# Designing a nanobody against an ABM domain-containing protein

The target is an ABM domain-containing protein from Actinomycetes: MPVMEVTRLRVASDKAAALGEARPAMLAAFSERPGFVRADLVRLSENEWLDLIVWESSADFAESRRRGADSPAVATFFAAIDAVIAGEEGQLWEA

The starting nanobody, numbered sequentially along its chain, is: DVQLVESGGGLVQPGGSLRLSCAASESLDGLPNMAWYRQGPGEQRELVAVILAFDYTYYADSVKGRFTISRDNAKNMVYLLMSNLRPEDTAVYYCNRYEDEPWGQGTQVTVSS

The predicted pose of the binder on its target:
Amino acid sequence: MPVMEVTRLRVASDKAAALGEARPAMLAAFSERPGFVRADLVRLSENEWLDLIVWESSADFAESRRRGADSPAVATFFAAIDAVIAGEEGQLWEA
Amino acid sequence: DVQLVESGGGLVQPGGSLRLSCAASESLDGLPNMAWYRQGPGEQRELVAVILAFDYTYYADSVKGRFTISRDNAKNMVYLLMSNLRPEDTAVYYCNRYEDEPWGQGTQVTVSS
């Protein structure tokens, strides 16, 4: 049963370029994780972003969380983040 | 401006353990990315461990499985637990925000028989 990881992030405006530049390599690393489906990175305002990641199951999301920043590519992406405002898991409801 | 003070270094025999502490002058709630670096004699400073958002951790290959970074935001503390220490771990260890400056005085770790 697919789930969506929904994360609201604070990113300083001077780190926005670094966040965006690190994203492709971070996604390449995430795509090797079990159950990765897709992800979208959304800039909501100058300093707030939304990261939306779909996993095939809640267990796949939990495994991804357990792996954490297991490579330089993932660590570089997360290093651009100033704060995690909120994080949620939702069941994906596709029409 | 956050002040960071490292402590807990010392002389230890190979195979020993040591816990380094990093005291922050301000709350770490808004500083998700904290790191330990080290600089050995005649060497350039290198990243040892980082703790990121969600308490995700990342380690240099040379310390994986032996070192553990952690933090206690309620106490404004970051820790580095070092186990199975080797002579090549001898260095001045620094705590800082990941990829930031300036640096404090650090704390000396010496691994010697």
């Amino acid at each position: 049963m697919p789930v969506m990881e929904v994360t609201r992030l604070r990113v300083a405006s001077d780190k926005a370029a670094a966040l965006g530049e690190a994203r492709p390599a971070m996604l390449a690393a995430f795509s090797e994780r079990p159950g990765f489906v897709r992800a979208d990175l959304v800039r909501l305002s100058e300093n707030e972003w939304l990261d939306l990641i779909v996993w095939e199951s809640s267990a796949d999301f939990a495994e991804s969380r357990r792996r954490g920043a297991d490579s330089p590519a993932v660590a570089t992406f997360f290093a651009a983040i100033d704060a995690v405002i909120a994080g949620e898991e939702g069941q994906l409801w596709e029409a | 401006d956050v002040q960071l003070v490292e402590s807990g270094g010392g002389l230890v025999q190979p195979g020993g353990s040591l816990r380094l502490s990093c005291a922050a002058s301000e709350s770490l709630d808004g500083l998700p990315n904290m790191a330990w670096y080290r600089q050995g004699p005649g060497e350039q400073r290198e990243l040892v461990a980082v703790i990121l958002a969600f308490d995700y951790t990342y380690y240099a290959d040379s310390v994986k499985g032996r070192f553990t970074i952690s933090r206690d935001n309620a106490k404004n503390m970051v820790y580095l637990l070092m186990s199975n220490l080797r002579p090549e771990d001898t260095a001045v260890y620094y705590c800082n925000r990941y990829e930031d400056e300036p640096w404090g005085q650090g704390t000396q770790v010496t691994v010697s028989s």

All structures and binding changes described here are computer predictions, and none has been measured.

## The CDR2 and CDR1 side of the interface

What does T57V do to the starting nanobody?

The modelled interaction is essentially unchanged. Binder Thr57, in CDR2, only grazes target Ala69, as does valine, so its hydroxyl appears to matter little. The starting design remains the parent sequence, the best so far, against which the next mutant is compared.

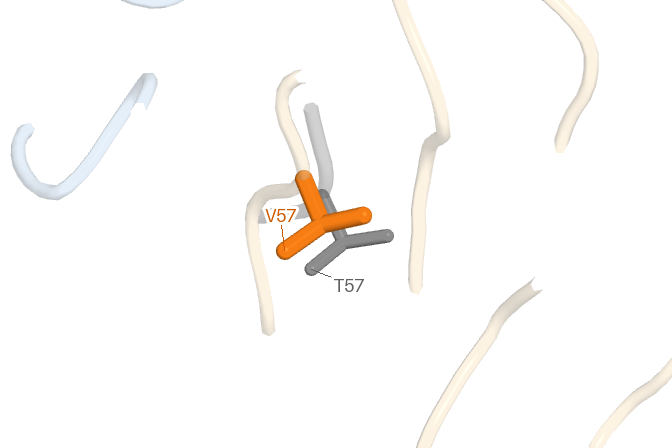
T57V is shown with the old side chain gray and the new one orange; target residues, blue in these close-ups, are too distant to be drawn. Here and below, any dashes link polar atoms that lie close in one sampled model; a bond that most other predictions lack is treated as absent in the text.

How does P32H+N33P fare?

It far outperforms in silico and becomes the parent sequence. In CDR1, Pro32 simply rested against target Asp82, whereas His32 adds hydrogen bonds to that strand residue's backbone, including one from its own backbone. Proline lacks an amide hydrogen, so replacing it may allow this pairing. Pro33 gives up the hydrogen bonds Asn33 made to the backbone of target Ala79 and Ile81 but still lies against Ala79. Binder Ala53 also gains contact with target Ile81. The credit belongs to both replacements jointly.

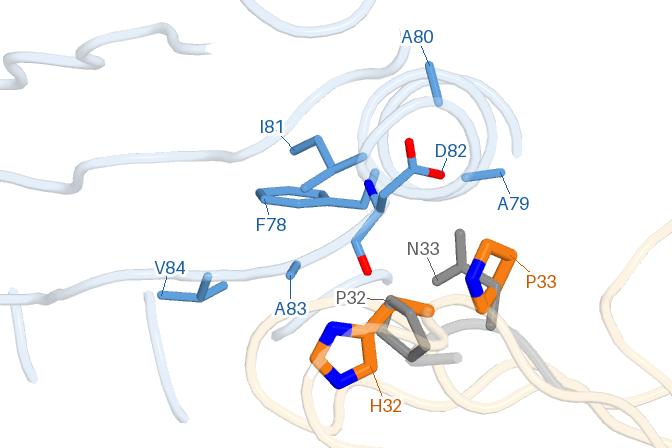
P32H+N33P is shown beside target residues Phe78 through Val84.

What happens with Y56T+Y58L?

The modelled interaction gets much weaker, and no reliable binding arrangement emerges. In the parent's CDR2, Tyr56 hydrogen-bonds to target Arg65 and lies against it, Gly68, Ala69 and Phe78. Tyr58 covers target Ser71, Pro72 and Ala75. Smaller side chains probably cannot span this stretch of helix and loop, though either replacement could be responsible.

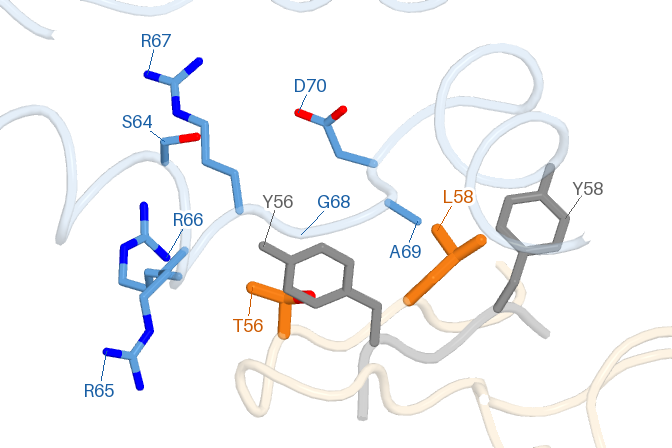
Y56T+Y58L is shown with target residues Ser64 through Asp70.

## CDR1 near target Ala79 and Asp82

How does P33W compare with the parent sequence?

It is computed to be strongly unfavorable. Binder Pro33 fits against Ala79 on a target helix, while the tryptophan mutant cannot be placed with confidence. The large indole may not fit there, or the loop may miss proline's rigidity.

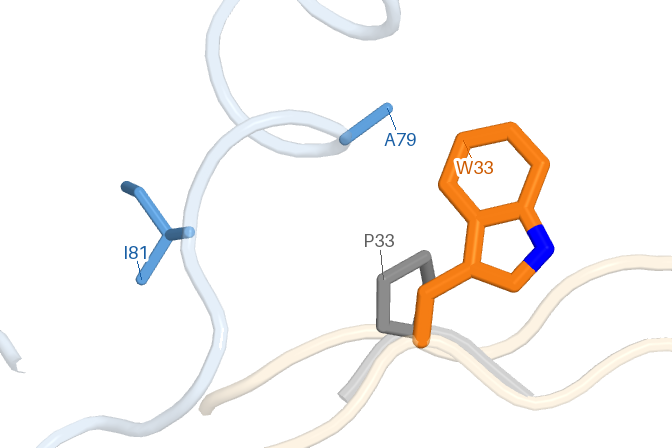
P33W, overlaid on the earlier design's pose, is shown near target Ala79 and Ile81.

What is the effect of L31S+T57P?

The modelled interaction gets stronger, and both replacements are carried forward. Binder position 31 only brushes target Asp82 before and after, and position 57 likewise stays at the margin of target Ala69. These contacts do not explain the gain, which might come from a change in loop shape.

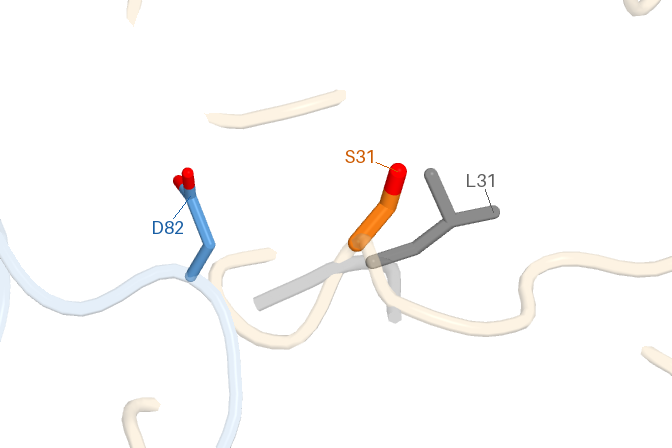
L31S is shown near target Asp82.

What comes of H32G?

This mutant outperforms in silico and becomes the parent sequence. By this stage, binder His32 holds target Asp82 only through a hydrogen bond between their backbones, which Gly32 preserves. The imidazole therefore seems dispensable, and glycine's flexibility may help the loop settle against the target strand.

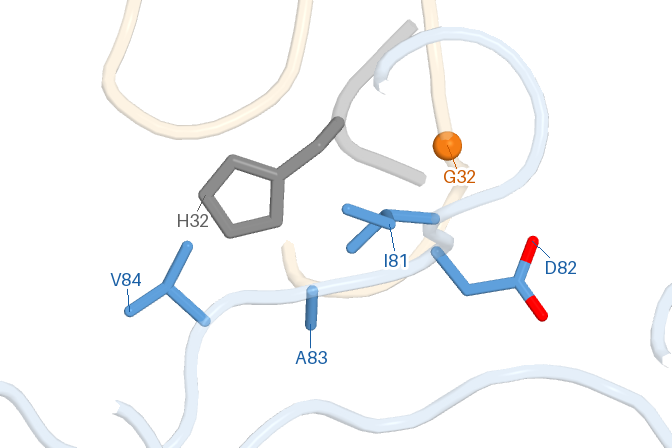
H32G is shown beside target Ile81, Asp82, Ala83 and Val84.

## CDR2 and the patch around target Phe78

How does G32N+F54I perform?

It underperforms badly in silico, with no dependable pose. In the parent's CDR2, Phe54 sits against target Thr7, Arg65, Phe78 and Val84, a largely nonpolar patch where helices meet strands. Isoleucine branches close to the backbone and may fit it poorly, while Asn32 could disturb the binder's backbone bond to target Asp82.

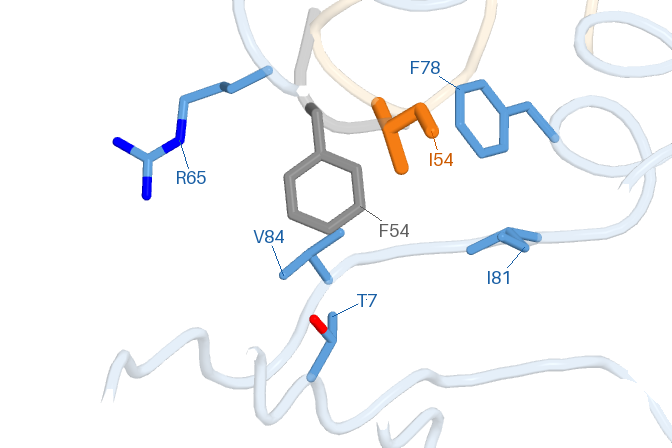
F54I is shown among target Thr7, Arg65, Phe78, Ile81 and Val84.

What about F54I+Y98F?

This pair is computed to be highly unfavorable, and its placement is uncertain. Binder Tyr98, in CDR3, normally touches target Ala79, and phenylalanine removes only its hydroxyl. Suspicion falls on binder Ile54, shared with the previous mutant, although it is never tested alone.

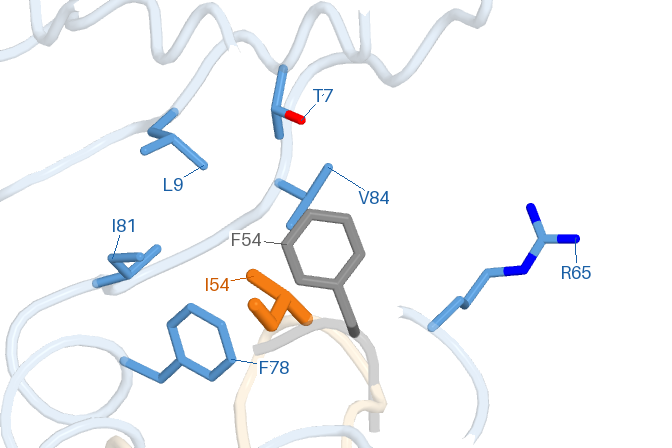
F54I is shown with target Thr7, Leu9, Arg65, Phe78, Ile81 and Val84.

Where does G30L+F54S lead?

The modelled interaction gets far weaker, and the complex has no trustworthy arrangement. Binder Gly30 only skims target Asp82 and Ala83, and leucine adds bulk to that part of CDR1. Small, polar Ser54 would probably leave the patch around target Phe78 uncovered. Either change could account for the loss.

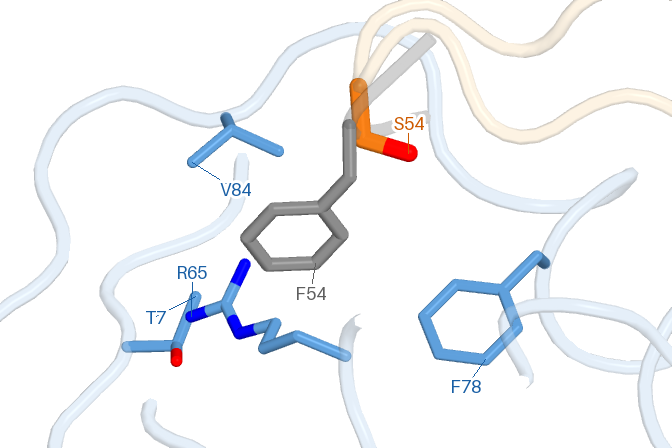
G30L+F54S is overlaid on the earlier design's pose, with F54S shown near target Thr7, Arg65, Phe78 and Val84.

What does P33K+A53P change?

It underperforms in silico. In place of proline's packing on target Ala79, binder Lys33 hydrogen-bonds to the backbone of Ala79 and Ile81, but it brings a positive charge close to target Lys15. Binder Pro53 keeps alanine's contact with target Ile81 and adds Phe78. Meanwhile, binder Gly32 loses its bond to target Asp82, and binder Tyr58 loses target Ser71. Repulsion and a shifted backbone plausibly outweigh the new contacts.

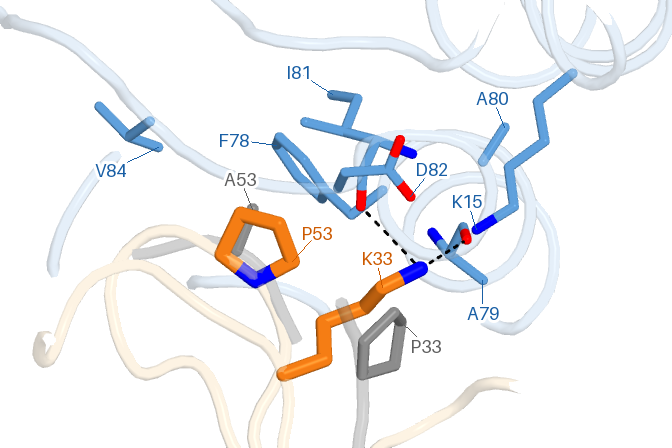
P33K+A53P is shown with target Lys15, Phe78 through Asp82, and Val84.

How does L52M+F54A turn out?

It is computed to be very unfavorable, and no convincing pose is found. Binder Leu52 normally lies along the target helix at Ala75, Phe78 and Ala79. Methionine is similarly nonpolar but more flexible, while alanine at binder position 54 removes the whole ring. Lost packing around target Phe78 is a likely cause.

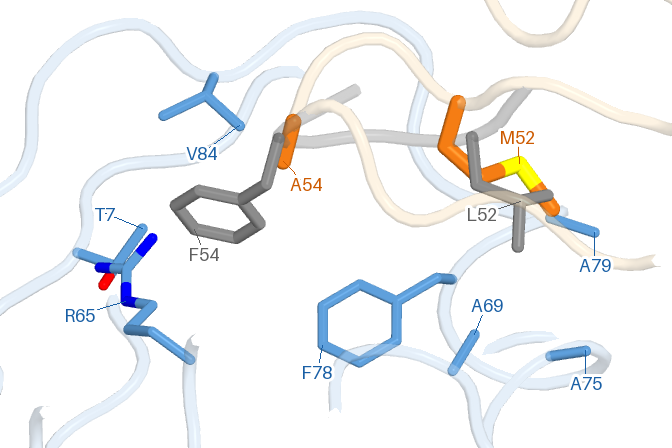
L52M+F54A, overlaid on the earlier design's pose, is shown with target Thr7, Arg65, Ala69, Ala75, Phe78, Ala79 and Val84.

What results from P33N+F54L?

The modelled interaction weakens sharply. Binder Asn33 trades proline's packing on target Ala79 for a hydrogen bond to its backbone. Binder Leu54 still reaches target Arg65, Phe78 and Val84, but no longer Thr7. This mutant alone cannot show which change is costly.

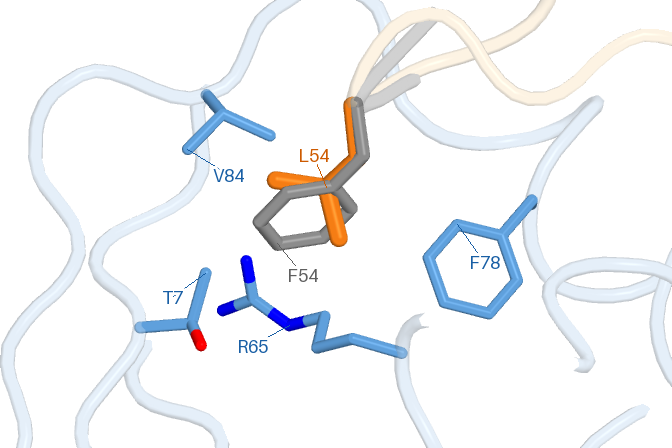
F54L is shown with target Thr7, Arg65, Phe78 and Val84.

## Contacts across the CDR loops

How does G32S+Y98L compare?

It underperforms by a wide margin in silico. Binder Ser32 loses glycine's backbone bond and merely grazes target Asp82, while binder Leu98 touches target Ala79 as tyrosine did. The missing bond is the visible difference, but losing the aromatic ring may also count.

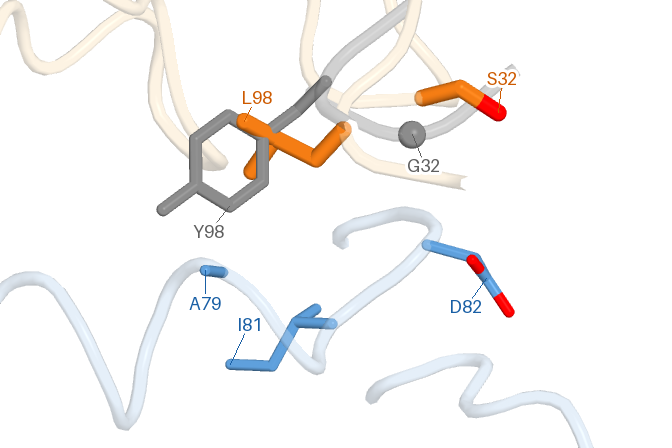
G32S+Y98L is shown near target Ala79, Ile81 and Asp82.

What does F54L do by itself?

It performs about as well as the parent sequence in silico, and the parent is retained. Binder Leu54 gives up target Thr7 but keeps Arg65, Phe78 and Val84, so a nonpolar side chain of suitable shape appears sufficient. This points to P33N, alone or in combination, as the liability in P33N+F54L.

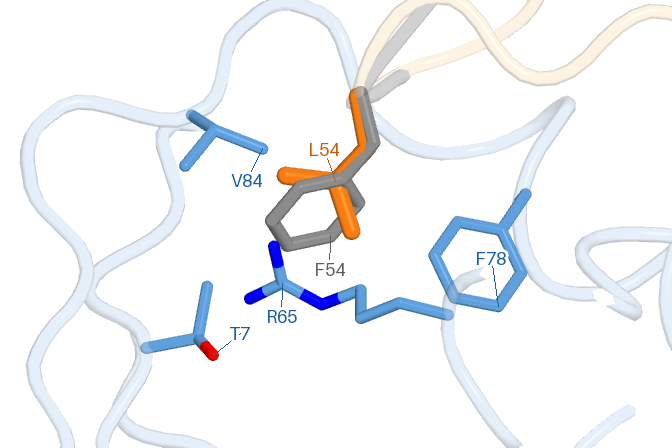
F54L is shown facing target Thr7, Arg65, Phe78 and Val84.

What is the outcome of A53S?

This replacement is computed to be strongly unfavorable. Binder Ser53 keeps alanine's contact with target Ile81 and adds a hydrogen bond to the backbone of target Phe78, so the contacts do not explain the drop. Burying a hydroxyl in nonpolar surroundings may cost more than the bond returns.

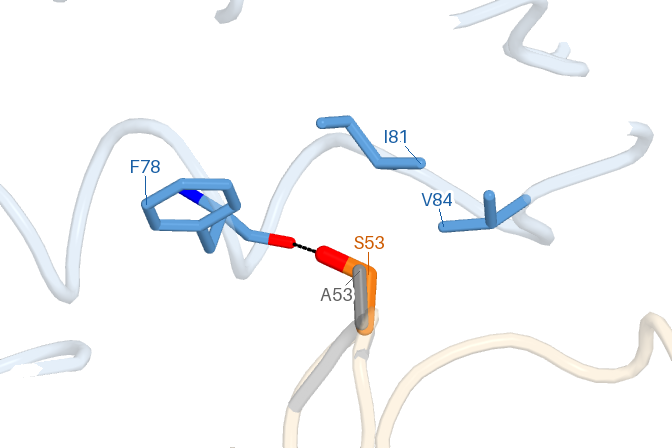
A53S is shown beside target Phe78, Ile81 and Val84.

How does G32S+F54L do?

The modelled interaction gets much weaker. Binder Ser32 keeps the backbone pairing with target Asp82 and adds another hydrogen bond there. Binder Ser31 gains contact with target Ala83 and a bond to the backbone of Val84, while binder Leu54 again misses target Thr7. Since F54L alone is neutral, G32S or the combination appears responsible. The added contacts do not explain this, but CDR1 may prefer a conformation that glycine adopts more easily.

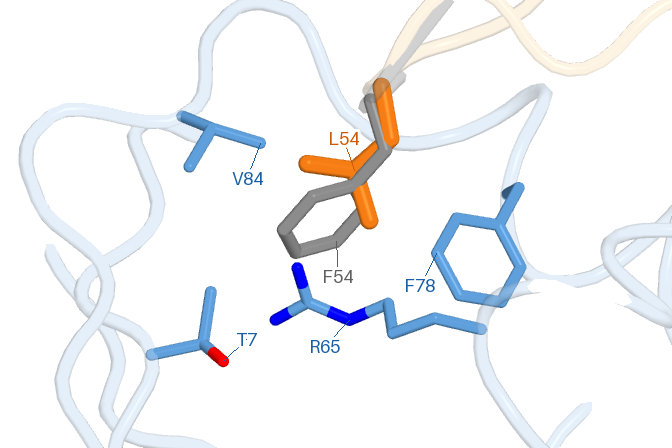
F54L is shown amid target Thr7, Arg65, Phe78 and Val84.

What follows from L52F+P57V?

It falls far short of the parent sequence in silico. Binder Phe52 keeps leucine's contacts with target Ala75, Phe78 and Ala79 and adds Ala69, while Val57 loses proline's faint touch on Ala69. Binder Tyr58 comes away from target Ser71, Pro72 and Ala75. The larger ring may push it aside, or losing proline may reshape CDR2.

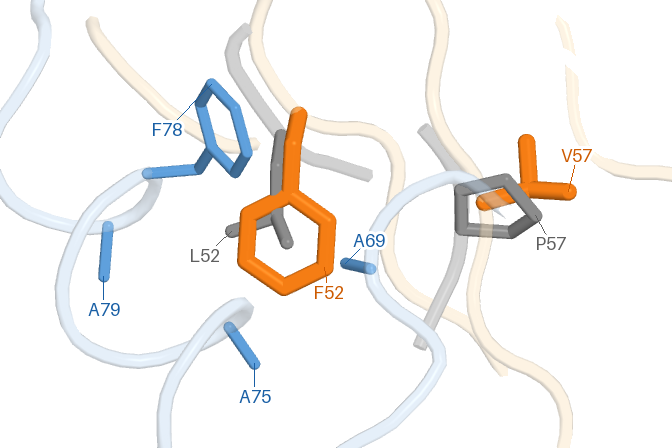
L52F+P57V is shown with target Ala69, Ala75, Phe78 and Ala79.

## The interface as a whole

The best design is the H32G mutant, which carries L31S+P32G+N33P+T57P relative to the start. It far outperforms the starting nanobody in silico, and its predicted interface is moderately confident.

Its sequence is: DVQLVESGGGLVQPGGSLRLSCAASESLDGSGPMAWYRQGPGEQRELVAVILAFDYPYYADSVKGRFTISRDNAKNMVYLLMSNLRPEDTAVYYCNRYEDEPWGQGTQVTVSS

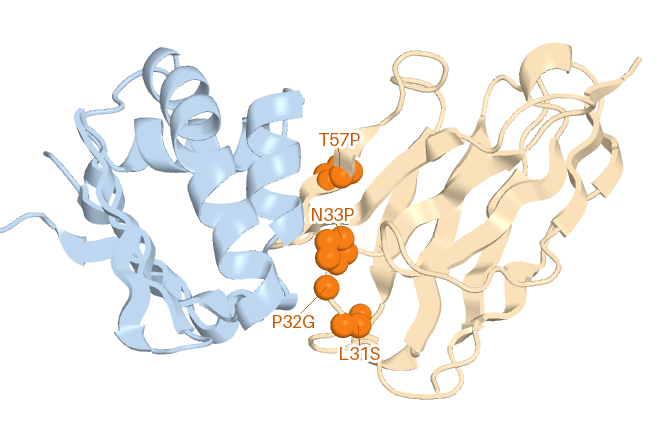
The final complex shows the target in pale blue and the binder in pale orange, with side chains that differ from the start as orange spheres.

The predictions favor a binder that covers the surface around target Phe78 with nonpolar CDR2 side chains. That means leucine at binder position 52, alanine at 53 against target Ile81, and phenylalanine or leucine at 54 against target Arg65, Phe78 and Val84. Binder Tyr56 and Tyr58 extend this cover over target Gly68, Ala69, Ser71, Pro72 and Ala75, and binder Tyr98 meets target Ala79.

In CDR1, the predictions favor Gly32 pairing its backbone with target Asp82, and compact Pro33 against target Ala79. Binder Ser31 and Pro57 help as a pair despite making little contact.

The clearest replacements to avoid are tryptophan at binder position 33 and serine at 53. Evidence from paired changes also argues against lysine or asparagine at 33, serine or asparagine at 32, isoleucine or small residues at 54, and shrinking both CDR2 tyrosines. On this surface, extra hydrogen bonds do not reliably strengthen the modelled interaction, and close nonpolar fit and loop shape appear to matter more.